A tyrosine sits on a helix of 50S ribosomal protein L29, flanked by acidic side chains, in the middle of the surface that our nanobody faces. We follow that nanobody through a series of mutants, each built on the best design so far, the parent sequence. All structures and binding changes here come from computation, not from the bench.

Target: MQSPYEERAGELLKEKKKELRSLKKEILTEKGFFGKRRLEKKIKEATEDIEYLKNDIYRYRRGVAWNKQMELKRITK

Starting binder: QLQLVESGGGLVQAGGSMRLSCAASRNIRLGSMGWHRQAPGKQRELVAKIVTGLPSYADSVKGRFTISRDNTKNTVYLQMNSLKVEDTAVYYCAAEDSRTGDGYWGQGTQVTVSS

Predicted structure:
């Protein structure tokens, strides 16, 4: 059984991944210079958010106290 | 260099309310923002945080405190209701860079709850 945090964070992660997939499809058909740059920024930001959230879930599962998370750089698996 | 600037602390009677604010000095992407507190002689403890829009709370403050964030201003707020003497502490704003994982702390603001 997952904690309430893990359940909510997992749902958010799924939503962010759907957003990223949608953005990647949209940019393939975008022809405007400014439109492409806007989408590129959104894709970069969504990617960063996904990786950050994945790392936060990972730290939570490993039992890294949140007050100590601010002393650690990103923990990757 | 990023600075976190807290405001809103002070003295309040038990049962009262207080709102803390914390603004980042630069417009960089912060994956989380939140609040810790430290009472005299105790270790600093998590109060509340928002991670990519998802709030979470320490059990001791659930239902009484509400964290919120304005991403356009890189500002986090802590609404504290039904305050207890046990909530007396220095409250520290904290944030983490989305990209690098670099952590930042504010200088703290004193909250004193009198009976």
């Amino acid at each position: 059984m997952q904690s309430p945090y893990e359940e909510r964070a997992g749902e958010l992660l799924k939503e962010k991944k759907k957003e990223l997939r949608s953005l990647k499809k949209e940019i393939l058909t975008e022809k405007g210079f400014f439109g492409k740059r806007r989408l590129e920024k959104k894709i970069k930001e969504a990617t960063e958010d996904i990786e950050y959230l994945k790392n936060d879930i990972y730290r939570y599962r490993r039992g890294v106290a949140w007050n100590k998370q601010m002393e650690l750089k990103r923990i990757t698996k | 260099q990023l600075q976190l600037v807290e405001s809103g602390g002070g003295l309040v009677q038990a049962g009262g309310s207080m709102r803390l604010s914390c603004a980042a000095s630069r417009n960089i992407r912060l994956g989380s923002m939140g609040w810790h507190r430290q009472a005299p002689g105790k270790q600093r403890e998590l109060v509340a945080k928002i991670v990519t829009g998802l709030p979470s709370y320490a059990d001791s403050v659930k239902g009484r405190f509400t964290i919120s964030r304005d991403n356009t201003k890189n500002t986090v707020y802590l609404q504290m209701n039904s305050l207890k003497v046990e909530d007396t502490a220095v409250y520290y704003c904290a944030a983490e860079d989305s990209r690098t994982g670099d952590g930042y702390w504010g200088q703290g603001t004193q909250v004193t709850v009198s009976s």

That tyrosine is the target's Tyr52, and the binder's Ser32, Val51 and Glu96 gather around it. Elsewhere on the target, Glu45, Glu48 and Asp49 face CDR1, Tyr5, Arg8 and Ala9 face CDR2, and Trp66 rests against the framework.

## Mutant 1: L54E

The binder's Leu54, in CDR2, lies against the target's Tyr5, Arg8 and Ala9. L54E is expected to lower affinity. Glutamate keeps only Tyr5, and the salt bridge from binder Lys49 to target Asp56 disappears. This patch probably suits a nonpolar side chain, despite its arginine.

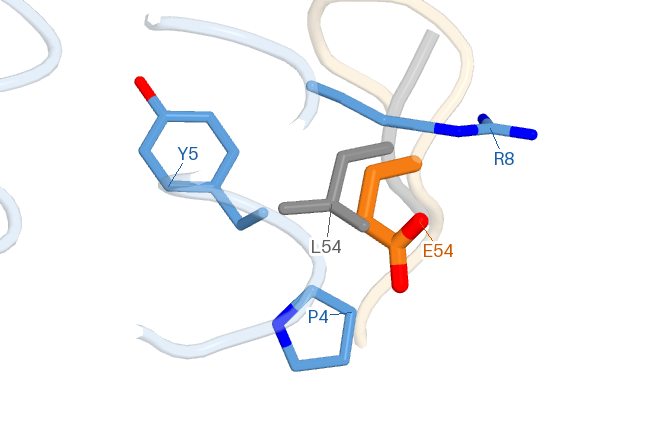
L54E beside target Pro4, Tyr5 and Arg8, with the old binder overlaid on the new pose (old side chain gray, new one orange, target residues blue). The close-ups each come from a single predicted structure, whose polar contacts are dashed; the text follows the consensus of the predictions, so the two can differ.

## Mutant 2: T52V

Thr52 in CDR2 only grazes the target's Leu12, Asp49, Tyr52 and Leu53. Relative to the parent sequence, T52V is predicted to make a far better binder. Valine settles against target Leu12 and Asp49. Trading a hydroxyl for a methyl preserves the shape and likely avoids burying a polar group beside leucine. T52V is carried forward.

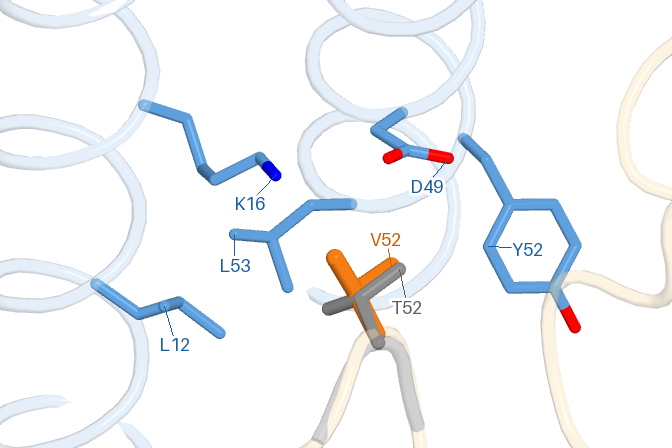
T52V among target Leu12, Asp49, Tyr52 and Leu53.

## Mutant 3: R29N

Arg29 in CDR1 forms salt bridges with the target's Glu45, Glu48 and Asp49. In predicted binding, R29N is on par with the parent sequence, which stays unchanged. Asparagine hydrogen-bonds to the same residues, and binder Ser98 adds a bond to target Asp49. Neutral hydrogen bonds can apparently stand in for charge here.

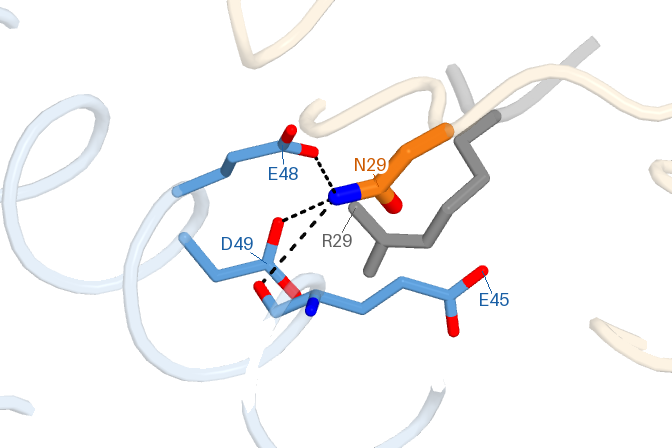
R29N facing target Glu45, Glu48 and Asp49.

## Mutant 4: M33Q+V52R+P55Y

The binder's Met33 brushes target Trp66, its Val52 contacts target Leu12 and Asp49, and its Pro55 backbone hydrogen-bonds to target Arg8. In the M33Q+V52R+P55Y mutant, the modelled interaction is greatly weakened. No reliable pose emerges, so contacts cannot tell us which replacement is responsible.

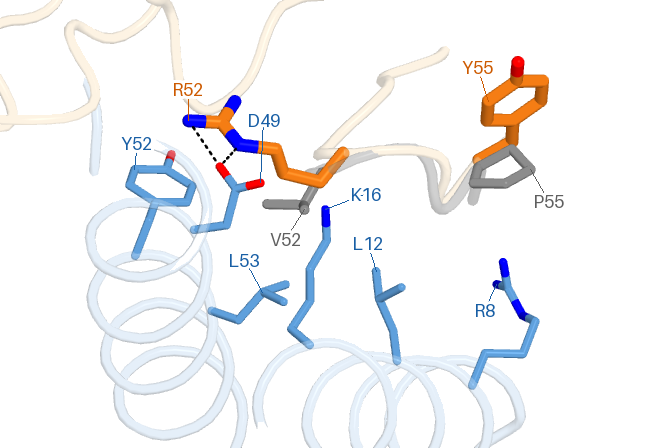
V52R and P55Y with target Arg8, Leu12 and Asp49.

## Mutant 5: G31Y+S32T+E96V

Gly31 in CDR1 skims the target's Tyr52. Binder Ser32 hydrogen-bonds to target Tyr52 and Trp66, while Glu96 in CDR3 bonds to Tyr52 and pairs with target Arg59. With G31Y+S32T+E96V built in, the target is expected to find a far looser partner. The pose moves, and Val96 rests on target Trp66 and Met70. Losing the glutamate's polar contacts may contribute, though that replacement is not tested alone.

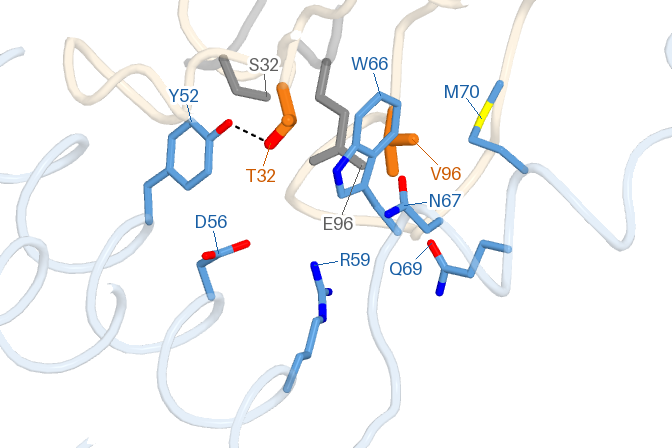
E96V and S32T near target Tyr52, Arg59, Trp66 and Met70.

## Mutant 6: S56D

Ser56 in CDR2 hardly reaches the target's Tyr5 and Arg8. S56D is expected to raise affinity. Aspartate sits against Tyr5, and its charge may complement nearby Arg8, although no salt bridge appears. S56D joins T52V in the parent sequence.

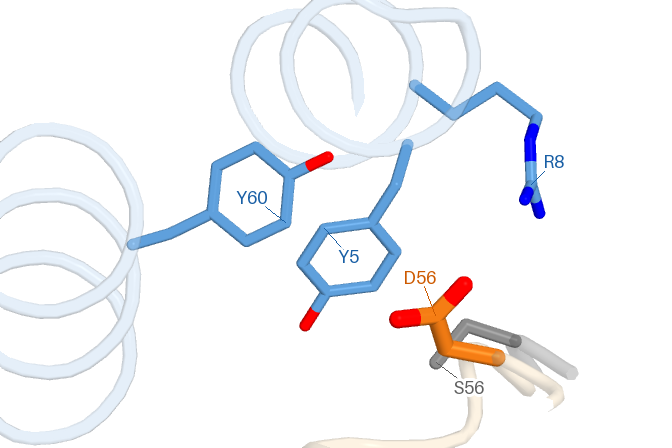
S56D beside target Tyr5, Arg8 and Tyr60.

## Mutant 7: G31L+S98F+T100Q

Binder Gly31 and Ser98 lightly touch the target's Tyr52, the serine also brushing its Glu48 and Asp49, while Thr100 in CDR3 has no lasting contact. Relative to the parent sequence, G31L+S98F+T100Q is predicted to make a much poorer binder. Phe98 reaches target Tyr52, Asn55 and Arg59, but the binder shifts and its Ser32 loses hydrogen bonds to target Tyr52 and Trp66. The added bulk may crowd the tyrosine.

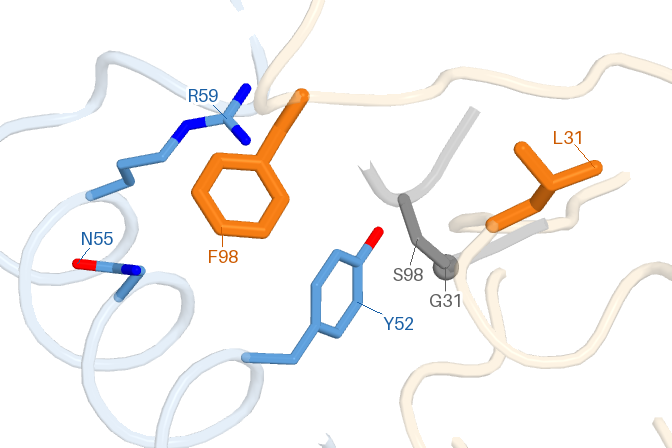
S98F and G31L near target Tyr52, Asn55 and Arg59, with the old binder overlaid on the new pose.

## Mutant 8: G53E

Gly53 in CDR2 has no consistent partner on the target. In computed binding, G53E is inferior to the parent sequence. Glutamate touches target Leu12 and forms a salt bridge with Lys16, but also approaches the target's Glu15. Repulsion, or the loss of glycine's backbone freedom, may outweigh the new contacts.

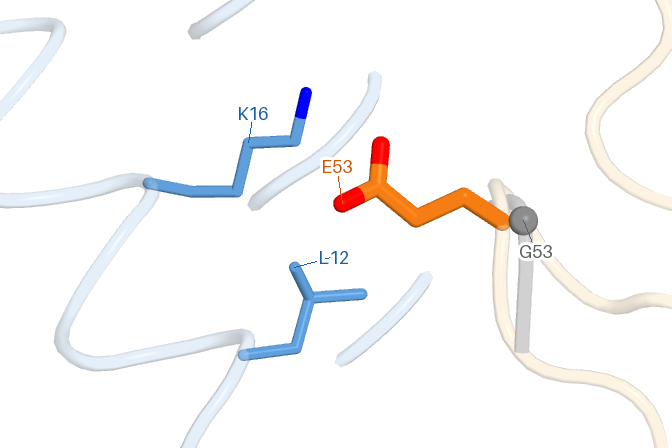
G53E beside target Leu12 and Lys16.

## Mutant 9: V51L+V52I+D56I

In CDR2, Val51 contacts target Tyr52 and Asp56, Val52 contacts target Leu12 and Asp49, and the binder's own Asp56 contacts target Tyr5. In the V51L+V52I+D56I mutant, the predicted interaction is weakened. Leu51 and Ile52 extend to target Leu53, but binder Ser32 and His36 let go of target Trp66. More packing in one place seems to cost contact in another.

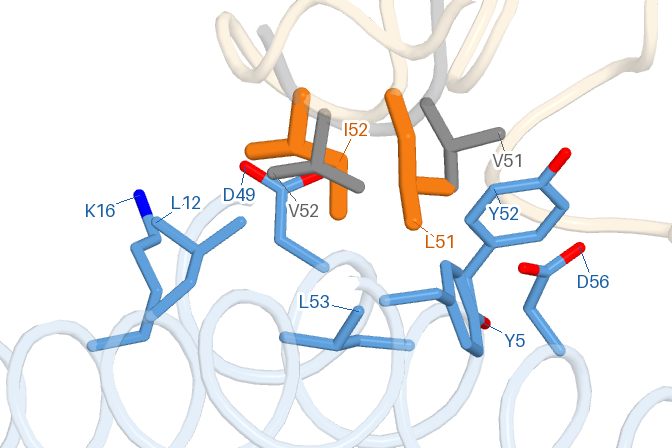
V51L and V52I among target Tyr5, Asp49, Tyr52, Leu53 and Asp56.

## Mutant 10: R29K+G34Q+L54A

Binder Arg29 pairs with the acidic cluster, Gly34 grazes target Trp66, and binder Leu54 covers target Tyr5, Arg8 and Ala9. Given R29K+G34Q+L54A, the target is expected to find a looser partner. Ala54 keeps leucine's partners and Gln34 reaches target Ile75, but Lys29 bridges only to target Asp49. The pose also moves, costing binder Ser32 its hydrogen bonds. Either loss could matter.

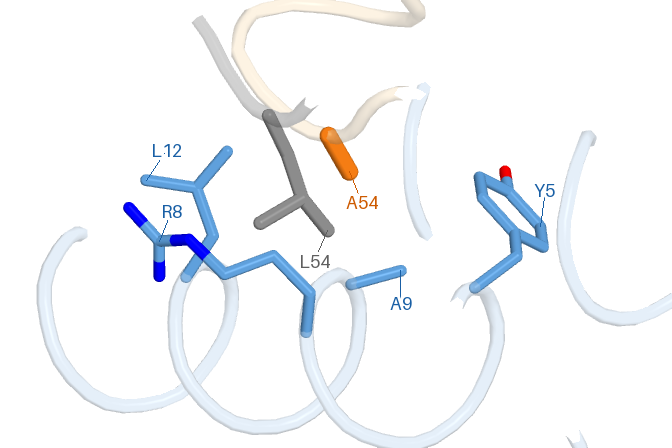
L54A against target Tyr5, Arg8, Ala9 and Leu12.

## Mutant 11: K49I

Lys49 in CDR2 runs along the target's Tyr5 and Trp66 and forms a salt bridge with target Asp56. K49I is expected to lower affinity sharply. Isoleucine contacts target Ala65, Trp66 and Gln69 in an altered pose that separates binder Ser32 from target Tyr52. Lysine's long chain and charged tip probably help align the binder.

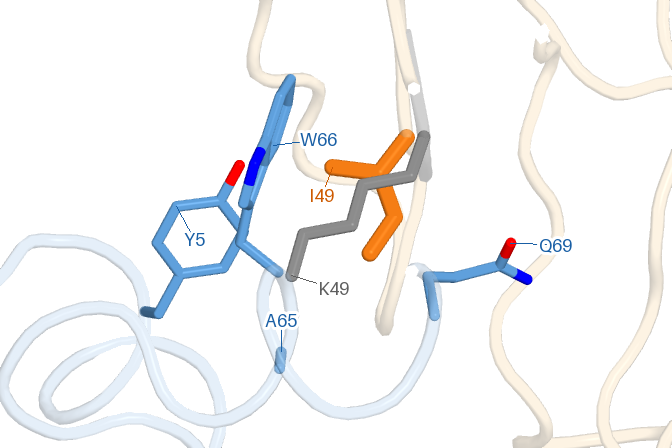
K49I near target Ala65, Trp66 and Gln69, with the old binder overlaid on the new pose.

## Mutant 12: V51L

Binder Val51, which rests on target Tyr52 and Asp56, now changes alone. Relative to the parent sequence, V51L is predicted to make a far poorer binder. Leucine meets target Tyr5 and Leu53 instead, and the displaced binder loses the contact between its Val52 and target Asp49. With these neighbours, the longer side chain apparently does not fit.

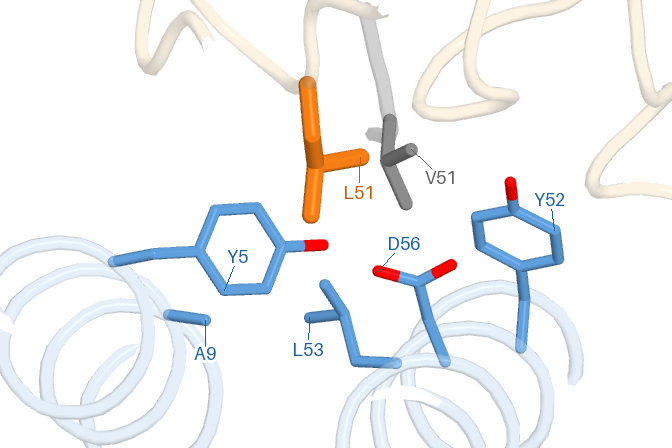
V51L among target Tyr5, Tyr52, Leu53 and Asp56.

## Mutant 13: V51N+R99K+T100E

Binder Val51 leans on target Tyr52 and Asp56. In CDR3, Arg99 just reaches target Glu48 and Thr100 has no regular partner. In modelled binding, V51N+R99K+T100E is far inferior to the parent sequence. Asn51 hydrogen-bonds to target Asp56 but leaves the tyrosine, and the pose changes, with Lys99 touching target Glu48 close to target Lys44. Lost packing and charge repulsion may both contribute.

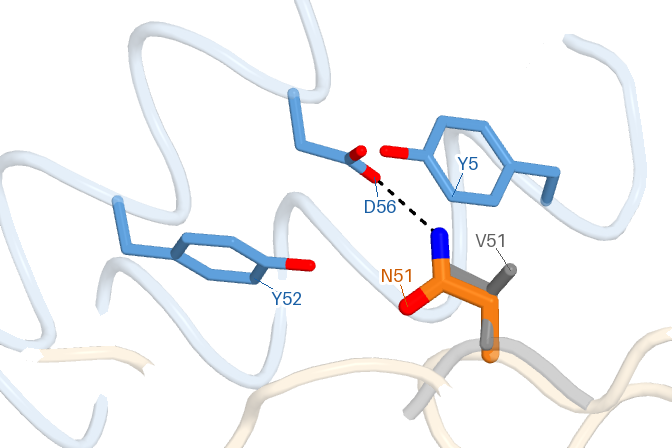
V51N near target Tyr5, Tyr52 and Asp56, with the old binder overlaid on the new pose.

## Mutant 14: S32W

Ser32 in CDR1 touches and hydrogen-bonds to the target's Tyr52 and Trp66. In the S32W mutant, the computed interaction is greatly weakened. Tryptophan spans target Tyr52 and Met70 but gives up the hydrogen bonds and the Trp66 contact. In this loop, its large ring seems not to repay those losses.

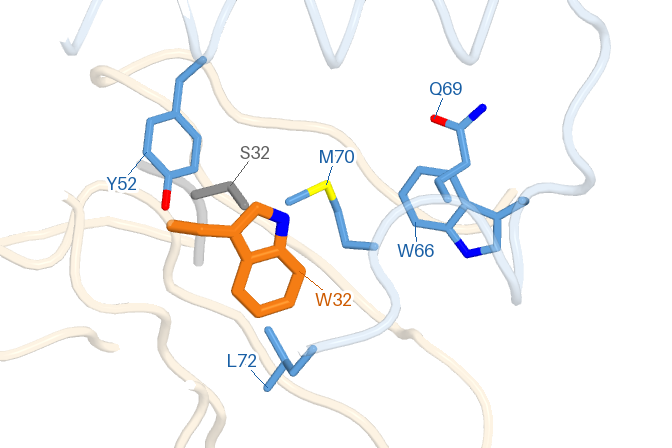
S32W beside target Tyr52, Trp66 and Met70.

## Mutant 15: L54Q+T100D+Y104V

Binder Leu54 covers target Tyr5, Arg8 and Ala9, while Thr100 and Tyr104 in CDR3 make no sustained contact. With L54Q+T100D+Y104V, the target is expected to find a much looser partner. The model cannot place this mutant reliably. A polar residue at position 54 is a suspect, given L54E, but the CDR3 replacements could also matter.

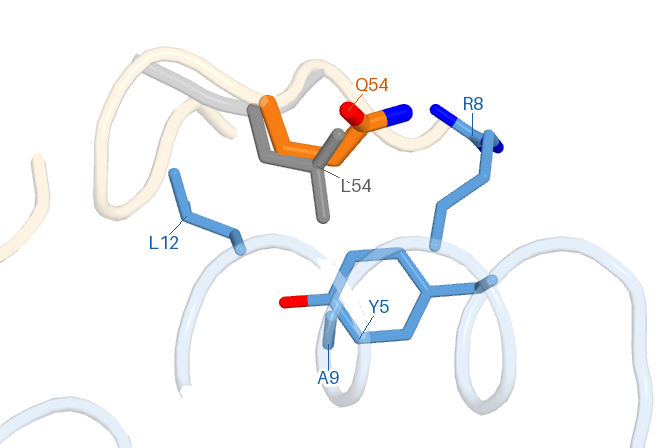
L54Q near target Tyr5, Arg8 and Ala9, with the mutant overlaid on the parent's pose.

## Mutant 16: G31P+S32F+V51L

Binder Gly31, Ser32 and Val51 all border the target's Tyr52, with the serine also bonding to target Trp66 and the valine touching target Asp56. G31P+S32F+V51L is expected to raise affinity. In a new pose, Pro31, Phe32 and Leu51 all press against the tyrosine. Phe32 also reaches target Met70, and the backbone of framework Leu46 hydrogen-bonds to target Trp66 and Asn67.

Since V51L alone is strongly unfavorable, the replacements probably cooperate, perhaps with proline shaping CDR1 so that the larger side chains fit. All three enter the parent sequence.

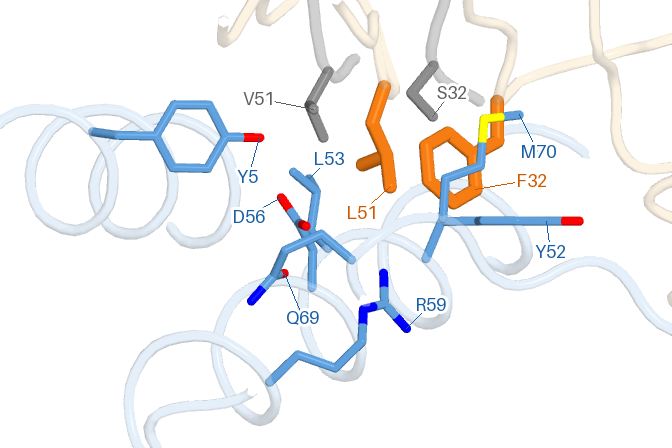
V51L and S32F among target Tyr52, Leu53, Asp56 and Met70.

## Mutant 17: D56I

The binder's Asp56 now contacts target Tyr5 and Trp66 and hydrogen-bonds to target Tyr60. Relative to the parent sequence, D56I is predicted to make a much poorer binder. Isoleucine retains only Tyr5, and binder Pro31 and Leu46 lose contacts too. The carboxylate likely steadies this pose through a bond that isoleucine cannot form.

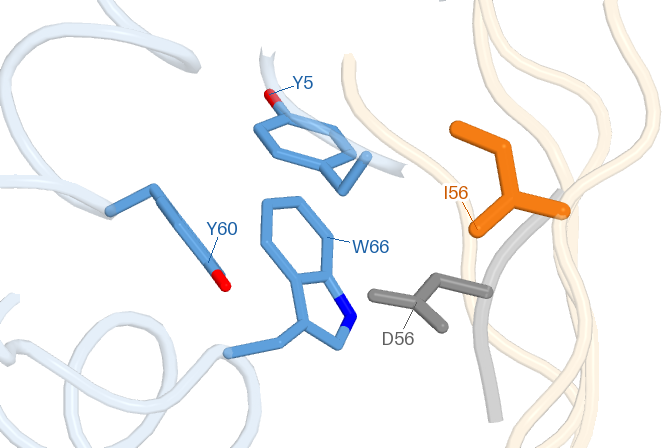
D56I beside target Tyr5, Tyr60 and Trp66.

## Mutant 18: F32A

Phe32 in CDR1 lies against the target's Tyr52 and Met70. In predicted binding, F32A is far inferior to the parent sequence. Alanine touches target Tyr52 and Trp66 but not Met70, and as the binder moves, its Leu46 loses the backbone hydrogen bonds. The phenyl ring appears to support the whole arrangement.

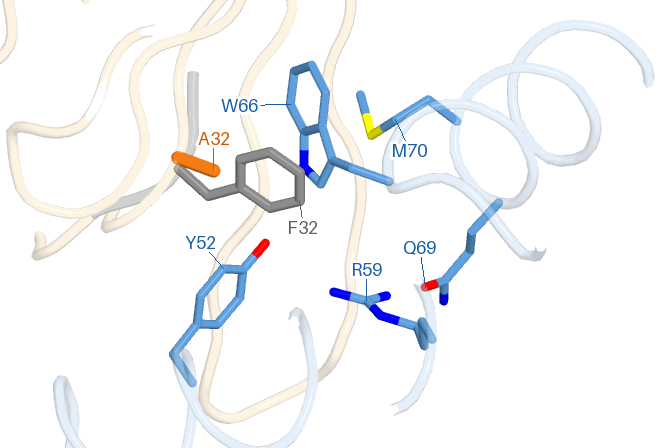
F32A near target Tyr52, Trp66 and Met70.

## What the target wants

The best design is mutant 16, which carries G31P+S32F+V51L+T52V+S56D. It is predicted to bind far better than the starting nanobody, and its interface is modelled with confidence.

Final binder: QLQLVESGGGLVQAGGSMRLSCAASRNIRLPFMGWHRQAPGKQRELVAKILVGLPDYADSVKGRFTISRDNTKNTVYLQMNSLKVEDTAVYYCAAEDSRTGDGYWGQGTQVTVSS

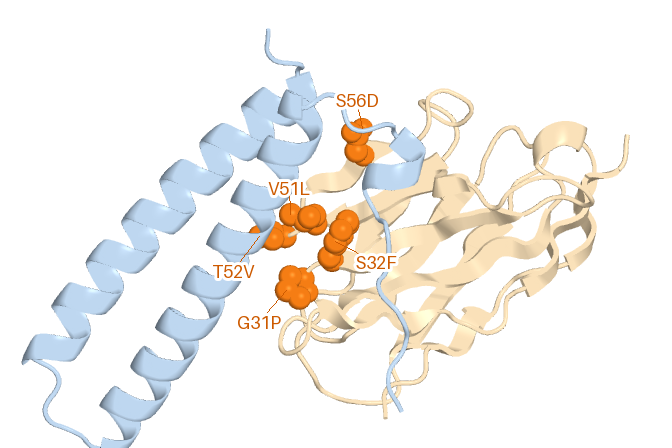
The final complex, with the target pale blue, the binder pale orange and side chains that differ from the start as orange spheres.

The predictions favor a fitted nonpolar surface around the target's Tyr52, supplied by binder Pro31, Phe32 and Leu51, with a hydrogen bond from Glu96. Treat the nonpolar trio as a set: with the original CDR1, valine is preferred at position 51, and serine does much better than tryptophan at 32. In the final pose, framework Leu46 extends the interface to target Trp66, Asn67 and Met70.

In CDR2, the predictions favor nonpolar Val52 against target Leu12, and Leu54 across target Tyr5, Arg8 and Ala9. They also favor charges with specific partners: binder Lys49 with target Asp56, and binder Asp56 with target Tyr60. Binder position 29 faces the acidic cluster, where arginine and asparagine do about equally well in the one direct comparison.

The predictions argue against isoleucine in place of the binder's Lys49 or Asp56, glutamate at its positions 53 or 54, and trimming Phe32 to alanine. Added bulk deserves caution too, because a new contact often comes with the loss of existing ones at the target's Tyr52 or Trp66.